Reading a nanobody's interface with a bacterial aspartic protease

The starting design is a nanobody that rests against a bacterial clan AA aspartic protease using all three CDR loops and part of its framework. All structures and outcomes here are computed predictions of that interface, not measurements.

Target: MGLIYADIELANAKNGSLKSMVVKALVDTGAMTLCIPEHIAIQLQLQEIDKREVTAADERRHVVPYVGPVQIKFANRTCFTGALVIGESVLLGAVPMEDMDLVISPSGQTVTVNPKSPNIPSVVVK

Starting nanobody: DVQLVESGGGLVQPGGSLRLSCAASESNFVLKTMAWYRQGPGEQRELVAVITFRGTKQYADSVKGRFTISRDNAKNMVYLLMSNLRPEDTAVYYCNRLGGGPWGQGTQVTVSS

The predicted pose of the binder on its target:
Amino acid sequence: MGLIYADIELANAKNGSLKSMVVKALVDTGAMTLCIPEHIAIQLQLQEIDKREVTAADERRHVVPYVGPVQIKFANRTCFTGALVIGESVLLGAVPMEDMDLVISPSGQTVTVNPKSPNIPSVVVK
Amino acid sequence: DVQLVESGGGLVQPGGSLRLSCAASESNFVLKTMAWYRQGPGEQRELVAVITFRGTKQYADSVKGRFTISRDNAKNMVYLLMSNLRPEDTAVYYCNRLGGGPWGQGTQVTVSS
Repeated sequence: MGLIYADIELANAKNGSLKSMVVKALVDTGAMTLCIPEHIAIQLQLQEIDKREVTAADERRHVVPYVGPVQIKFANRTCFTGALVIGESVLLGAVPMEDMDLVISPSGQTVTVNPKSPNIPSVVVK
Repeated sequence: DVQLVESGGGLVQPGGSLRLSCAASESNFVLKTMAWYRQGPGEQRELVAVITFRGTKQYADSVKGRFTISRDNAKNMVYLLMSNLRPEDTAVYYCNRLGGGPWGQGTQVTVSS
């Protein structure tokens, strides 16, 4: 898998007057959710709403804060999600990618909105 | 404080192999996404490989299929196994957390006949 980045806008969905942030996120299809570093959670004034247990590469489990609500914007797409507070970089996982109907281009180098449904996200309901 | 100590660089012939090591002296290493960067002469530092806290690996196209990143969470180590080296791989190699922070001194890799 190549290095895949997306420029996304993050905001505190409960406080629309707070300035949003544009960040460069690594797309990590192995992760399910949005991951953000602590300094972003603090800057966006996101509240811890739960804790989550994550399994690291050593198969050991760790408890991390789960914060939100976060609004994500990419191009004409928007979703609301919680985020794990973990690491020093923003990781964009599979759930927000699917929610916004974002795809990795055939070359595997860029993220775009789904070109087969460019105006409205197409999502699977099960 | 975070300290990153890279080692394992050297002079090799084209087609050769090297294994780079990175010792990270920082708590909670297991939850950090780690990366290898390189900086060639007169060039900007570029990202070459990433290993997430979950162990997912991603590579720049220029090294895909030739380089393998790995981590040992018990030892707080990150590795870069470089195979089929080419002259254009000549650079100072650095490890860091993805997202940056203080840089180590790096380790020089020179690929020349």

Numbering is sequential along each chain. In CDR1, Leu31 lies against target His62 and Ile86. In CDR2, Phe53 meets target Cys35, Val54, Ile86 and Leu91, while Gln58 and Tyr59 engage the target's N-terminus. In CDR3, Leu98 touches target Leu26 and Ser89. Each round edits the parent sequence, the best design so far.

Round 1 makes Leu31Phe, Arg54Lys and Gly55Met, and predicted binding is far weaker than for the parent sequence. No reliable pose emerges, so we cannot tell what becomes of Leu31's packing or Arg54's hydrogen bond to the target Gly30 backbone.

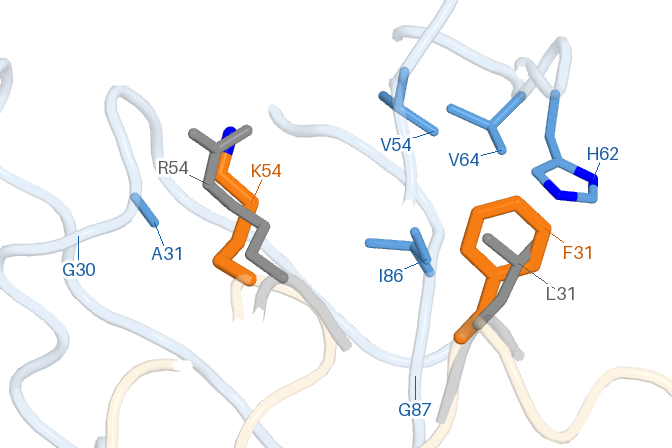
Leu31Phe and Arg54Lys near target Gly30, His62 and Ile86, with old side chains gray, new ones orange and target residues blue. Only one of the repeated predictions is pictured each time, with dashes for its possible hydrogen bonds; the text goes by what most predictions agree on, which may be fewer bonds.

In round 2, Lys32Asn with Gln58Leu is a predicted improvement, and both carry forward. Position 32 largely withdraws from target Glu88. Leu58 gives up glutamine's hydrogen bond to the target Val27 backbone but still contacts Met1, Leu3 and Leu26. That nonpolar patch plausibly suits leucine better than an amide, which is costly to strip of water.

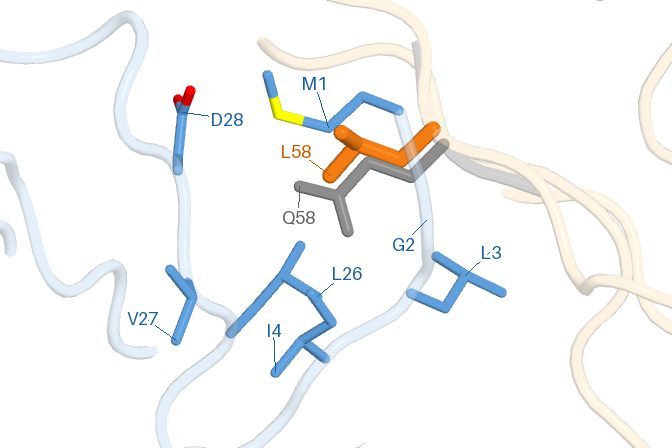
Gln58Leu beside target Met1, Leu3, Leu26 and Val27.

Taken together, Thr52Asp and Gly99Asp in round 3 appear to favor modelled binding, and they join the parent sequence. Asp99 hydrogen-bonds to target Tyr5, whereas glycine only grazed Glu88. This may outweigh two apparent costs: Asp52 sits near the like charge of target Asp28, and Leu58 leaves target Leu3.

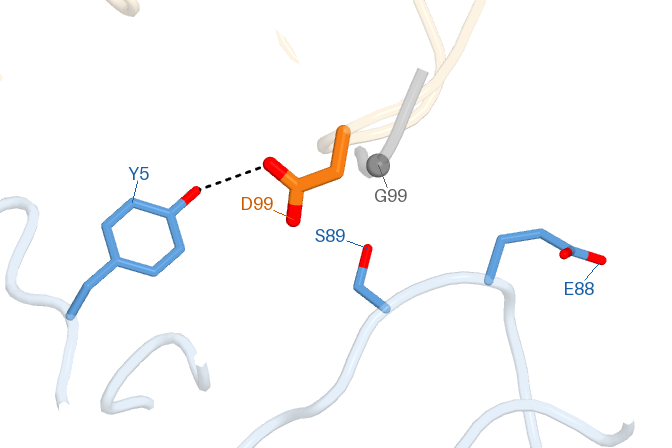
Gly99Asp with target Tyr5, Glu88 and Ser89.

Round 4 tries Phe53Pro and Leu98Thr, and computed binding falls far below the parent's. Proline keeps the backbone hydrogen bond to target Ala57 and contact with Ile86, but loses Cys35 and Leu91. Thr98 hydrogen-bonds to target Ser89 without leucine's packing there or against Leu26. Lost nonpolar contact is a likely cause, though Asp99 also loses target Tyr5 and approaches the negative Glu88.

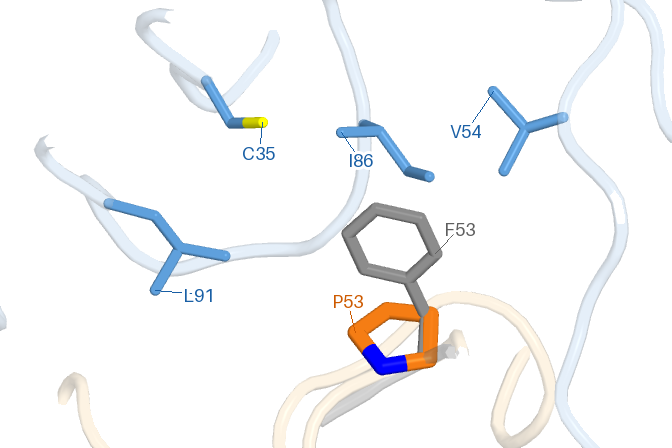
Phe53Pro among target Cys35, Val54, Ile86 and Leu91.

Introduced in round 5, Thr33Asn, Arg54Gln and Tyr59Arg improve predicted binding and are kept. Position 33 stays in marginal contact, and Gln54 preserves the bond to target Gly30. Residue 59 regains a backbone bond to target Met1 alongside that to Leu3, and binder Arg97 gains a salt bridge to target Glu88. These gains may offset reduced packing by Phe53 and Leu98.

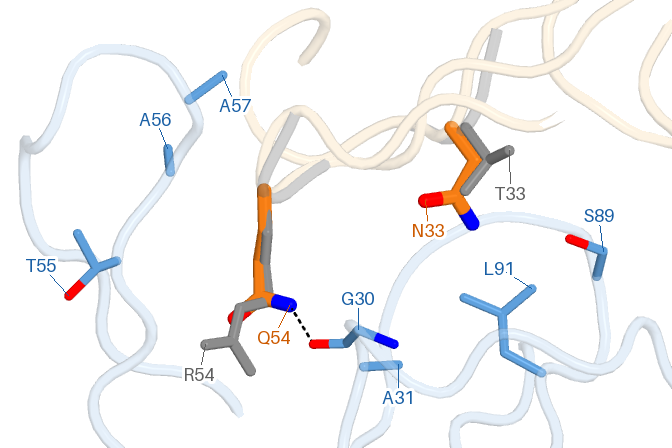
Arg54Gln and Thr33Asn with target Gly30, Ala31, Ser89 and Leu91.

As a pair, Leu31Ser and Leu58Trp in round 6 strongly disfavor binding in the prediction. The binder cannot be placed with confidence. Serine may be too small and polar for target His62 and Ile86, or tryptophan too bulky beside Met1 and Leu26.

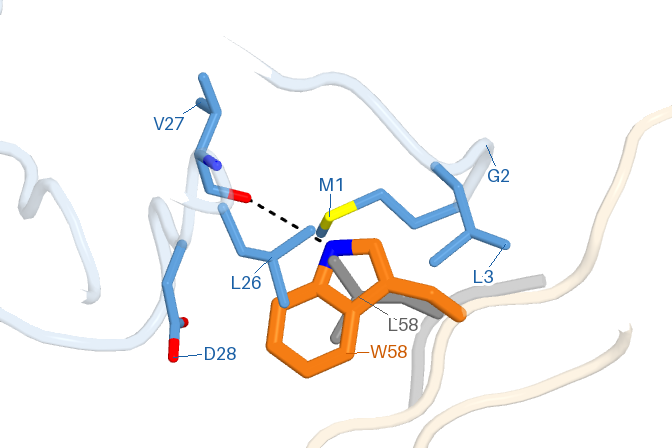
Leu58Trp near target Met1, Leu3 and Leu26.

Round 7 makes Val30Ala and Gln54Asn, and expected binding is about level with the parent sequence, which stays. Alanine loosens contact with target His62, while the shorter amide still reaches Gly30. Binder Phe53 and Thr56 gain packing against target Cys35 and Gly30 respectively, perhaps compensating.

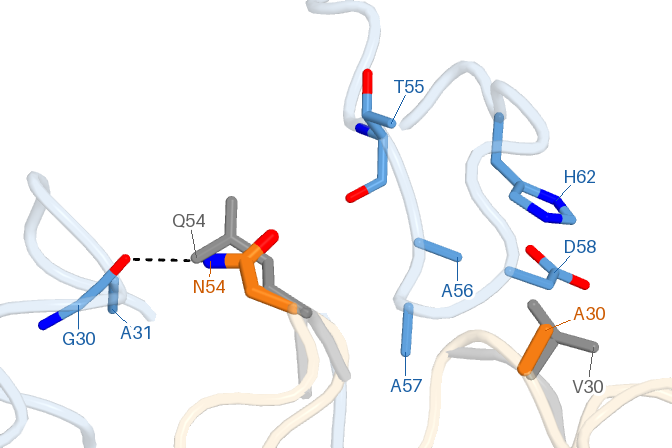
Gln54Asn and Val30Ala with target Gly30, Ala56 and His62.

In round 8, Val30Asp, Asn33Arg and Leu58Gln are a large predicted setback. Asp30 gains a salt bridge to target Arg60 and a hydrogen bond to His62, but nears the negative Asp58. Arg33 and Gln58 bond to the backbones of target Ser89 and Val27. Meanwhile Val50, Gln54 and Leu98 lose their holds on target Leu26, Gly30 and Ser89 respectively. New polar bonds apparently need not repay what they displace.

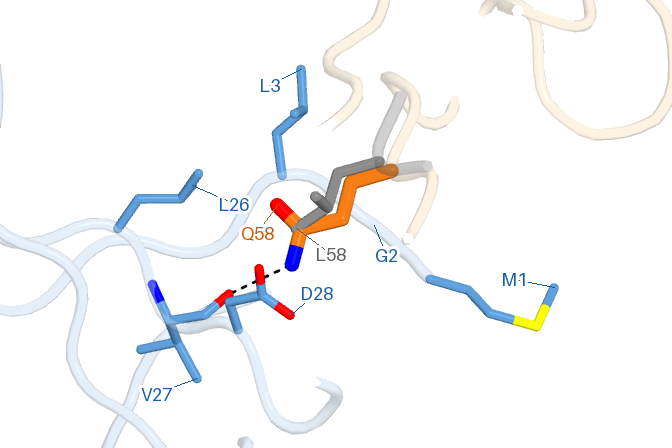
Leu58Gln beside target Met1, Leu26 and Val27.

Together, Asp52Arg and Asp99Ile in round 9 sharply disfavor computed binding. Arginine looks complementary to target Asp28, and the parent's Asp99 by now only brushes Glu88 and Ser89. Yet no dependable pose results, leaving the loss unexplained by contacts.

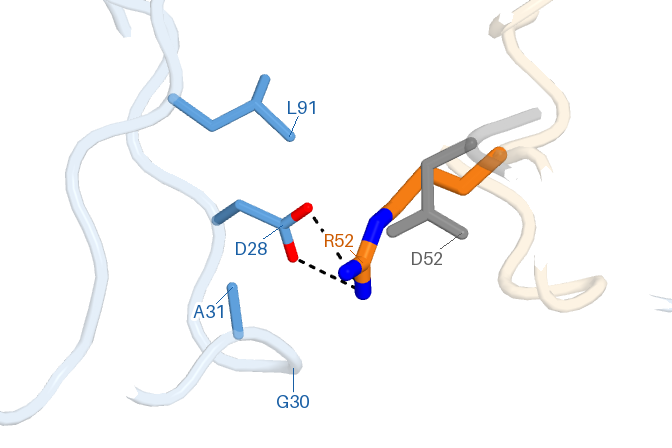
Asp52Arg near target Asp28, Gly30 and Leu91.

Round 10 tests Val50Ile and Gln54Tyr, and predicted binding is lower than the parent's. Ile50 retains valine's contacts with target Leu3 and Leu26. Tyr54 leans on target Ala31 instead of bonding to Gly30, making that exchange the likelier cause.

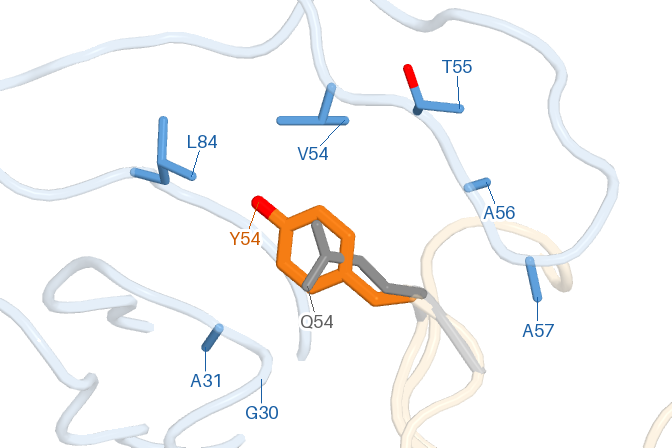
Gln54Tyr beside target Gly30 and Ala31.

Introduced in round 11, Asn33Val and Leu58Arg are a major setback for modelled binding. Val33 gains packing against target Leu91. Arg58 leaves target Leu26 for Gly2 and a hydrogen bond to Thr29, while Val50 loses Leu26, Phe53 loses Val54 and Arg59 loses its bond to Met1. A long, charged side chain may unsettle this nonpolar patch.

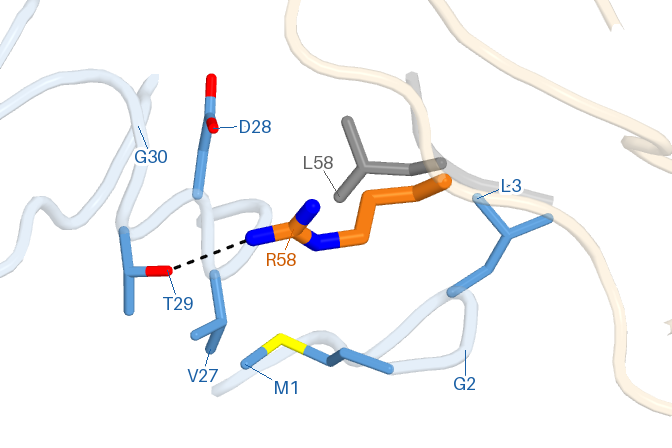
Leu58Arg with target Met1, Gly2 and Thr29.

Combined in round 12, Leu31Arg and Val50Ile heavily disfavor predicted binding. Arg31 finds no stable partner in place of target His62 and Ile86, Ile50 leaves Leu3 and Leu26, and Gln54's bond to Gly30 disappears. Since Ile50 keeps its contacts in round 10, suspicion falls on Arg31.

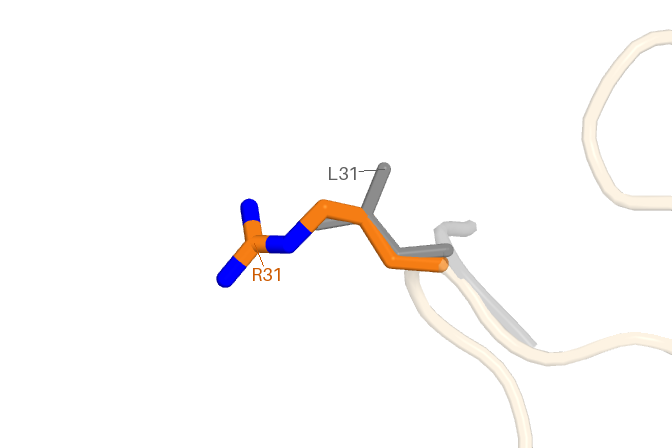
Leu31Arg, with the old binder laid onto the new pose and no target residue close enough to draw.

Round 13 brings Thr56Asp, Arg59Glu and Leu98Pro, and computed binding is weaker than the parent's. Asp56 puts another negative charge near target Asp28, and Glu59 lacks the backbone bond to Leu3. Pro98 trades packing against target Ser89 for a backbone bond to Tyr5. Any of these could contribute, despite packing gained elsewhere.

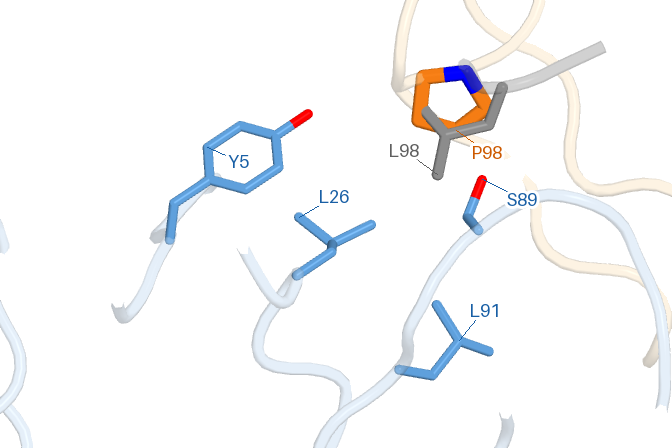
Leu98Pro among target Tyr5, Leu26 and Ser89.

In round 14, Lys57Leu with Arg59Asn is predicted to be roughly neutral and is not kept. Either residue at 57 only skims target Met1. Asn59 retains the bonds to target Met1 and Leu3, which use backbone atoms and so need not depend on arginine.

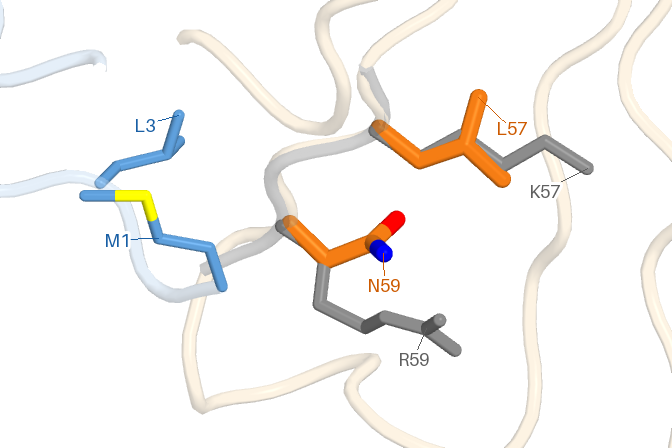
Arg59Asn and Lys57Leu beside target Met1 and Leu3.

Taken together, Asn33Asp and Phe53Tyr in round 15 appear neutral for modelled binding, and the parent sequence stands. Position 33 remains at the fringe of target Ser89 and Leu91. Tyrosine reproduces phenylalanine's packing against target Val54 and Ile86 and its backbone bond to Ala57.

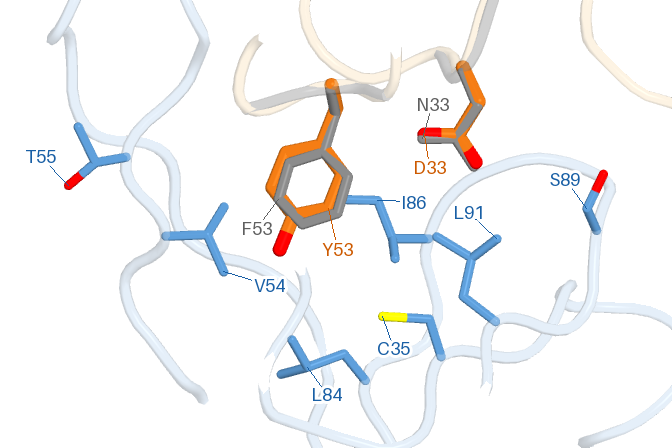
Phe53Tyr and Asn33Asp with target Val54, Ile86, Ser89 and Leu91.

Round 16 makes Leu31Phe, Phe53Tyr and Gly55Glu, and expected binding is far below the parent's. Phe31 still meets target His62 and Ile86, and Glu55 now presses against Ala57, but the bonds from residue 53 to Ala57 and from Gln54 to Gly30 vanish. Tyr53 is tolerated in round 15, so added bulk at 31 or 55 may be shifting CDR2.

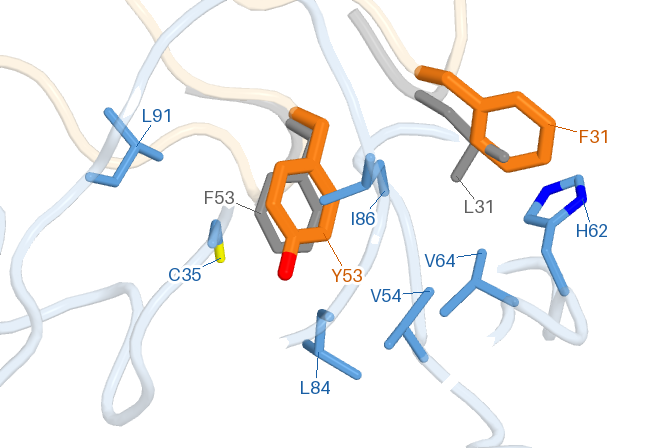
Phe53Tyr and Leu31Phe with target Val54, His62 and Ile86.

The best design comes from round 5 and is predicted to bind far better than the start, with a confidently modelled interface. It carries Lys32Asn, Thr33Asn, Thr52Asp, Arg54Gln, Gln58Leu, Tyr59Arg and Gly99Asp.

Final nanobody: DVQLVESGGGLVQPGGSLRLSCAASESNFVLNNMAWYRQGPGEQRELVAVIDFQGTKLRADSVKGRFTISRDNAKNMVYLLMSNLRPEDTAVYYCNRLDGGPWGQGTQVTVSS

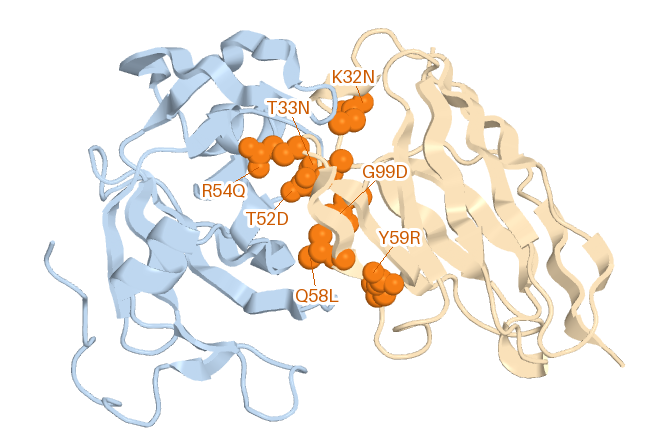
The final complex, with the target pale blue, the binder pale orange and side chains changed from the start as orange spheres.

Because edits always come in groups, preferences at single positions are inferences. The predictions favor leucine at binder 31 against target His62 and Ile86, an aromatic ring at 53 against Val54 and Ile86, leucine at 58 against Met1 and Leu26, and leucine at 98 beside Ser89. Around this packing they favor an amide at 54 bonding to target Gly30, backbone bonds from 53 to Ala57 and from 59 to Met1 and Leu3, and Arg97 paired with Glu88. They disfavor designs that replace Leu31 or Leu58, enlarge Gly55, put proline at 53 or 98, or sacrifice the bond to target Gly30, even when new contacts form in exchange.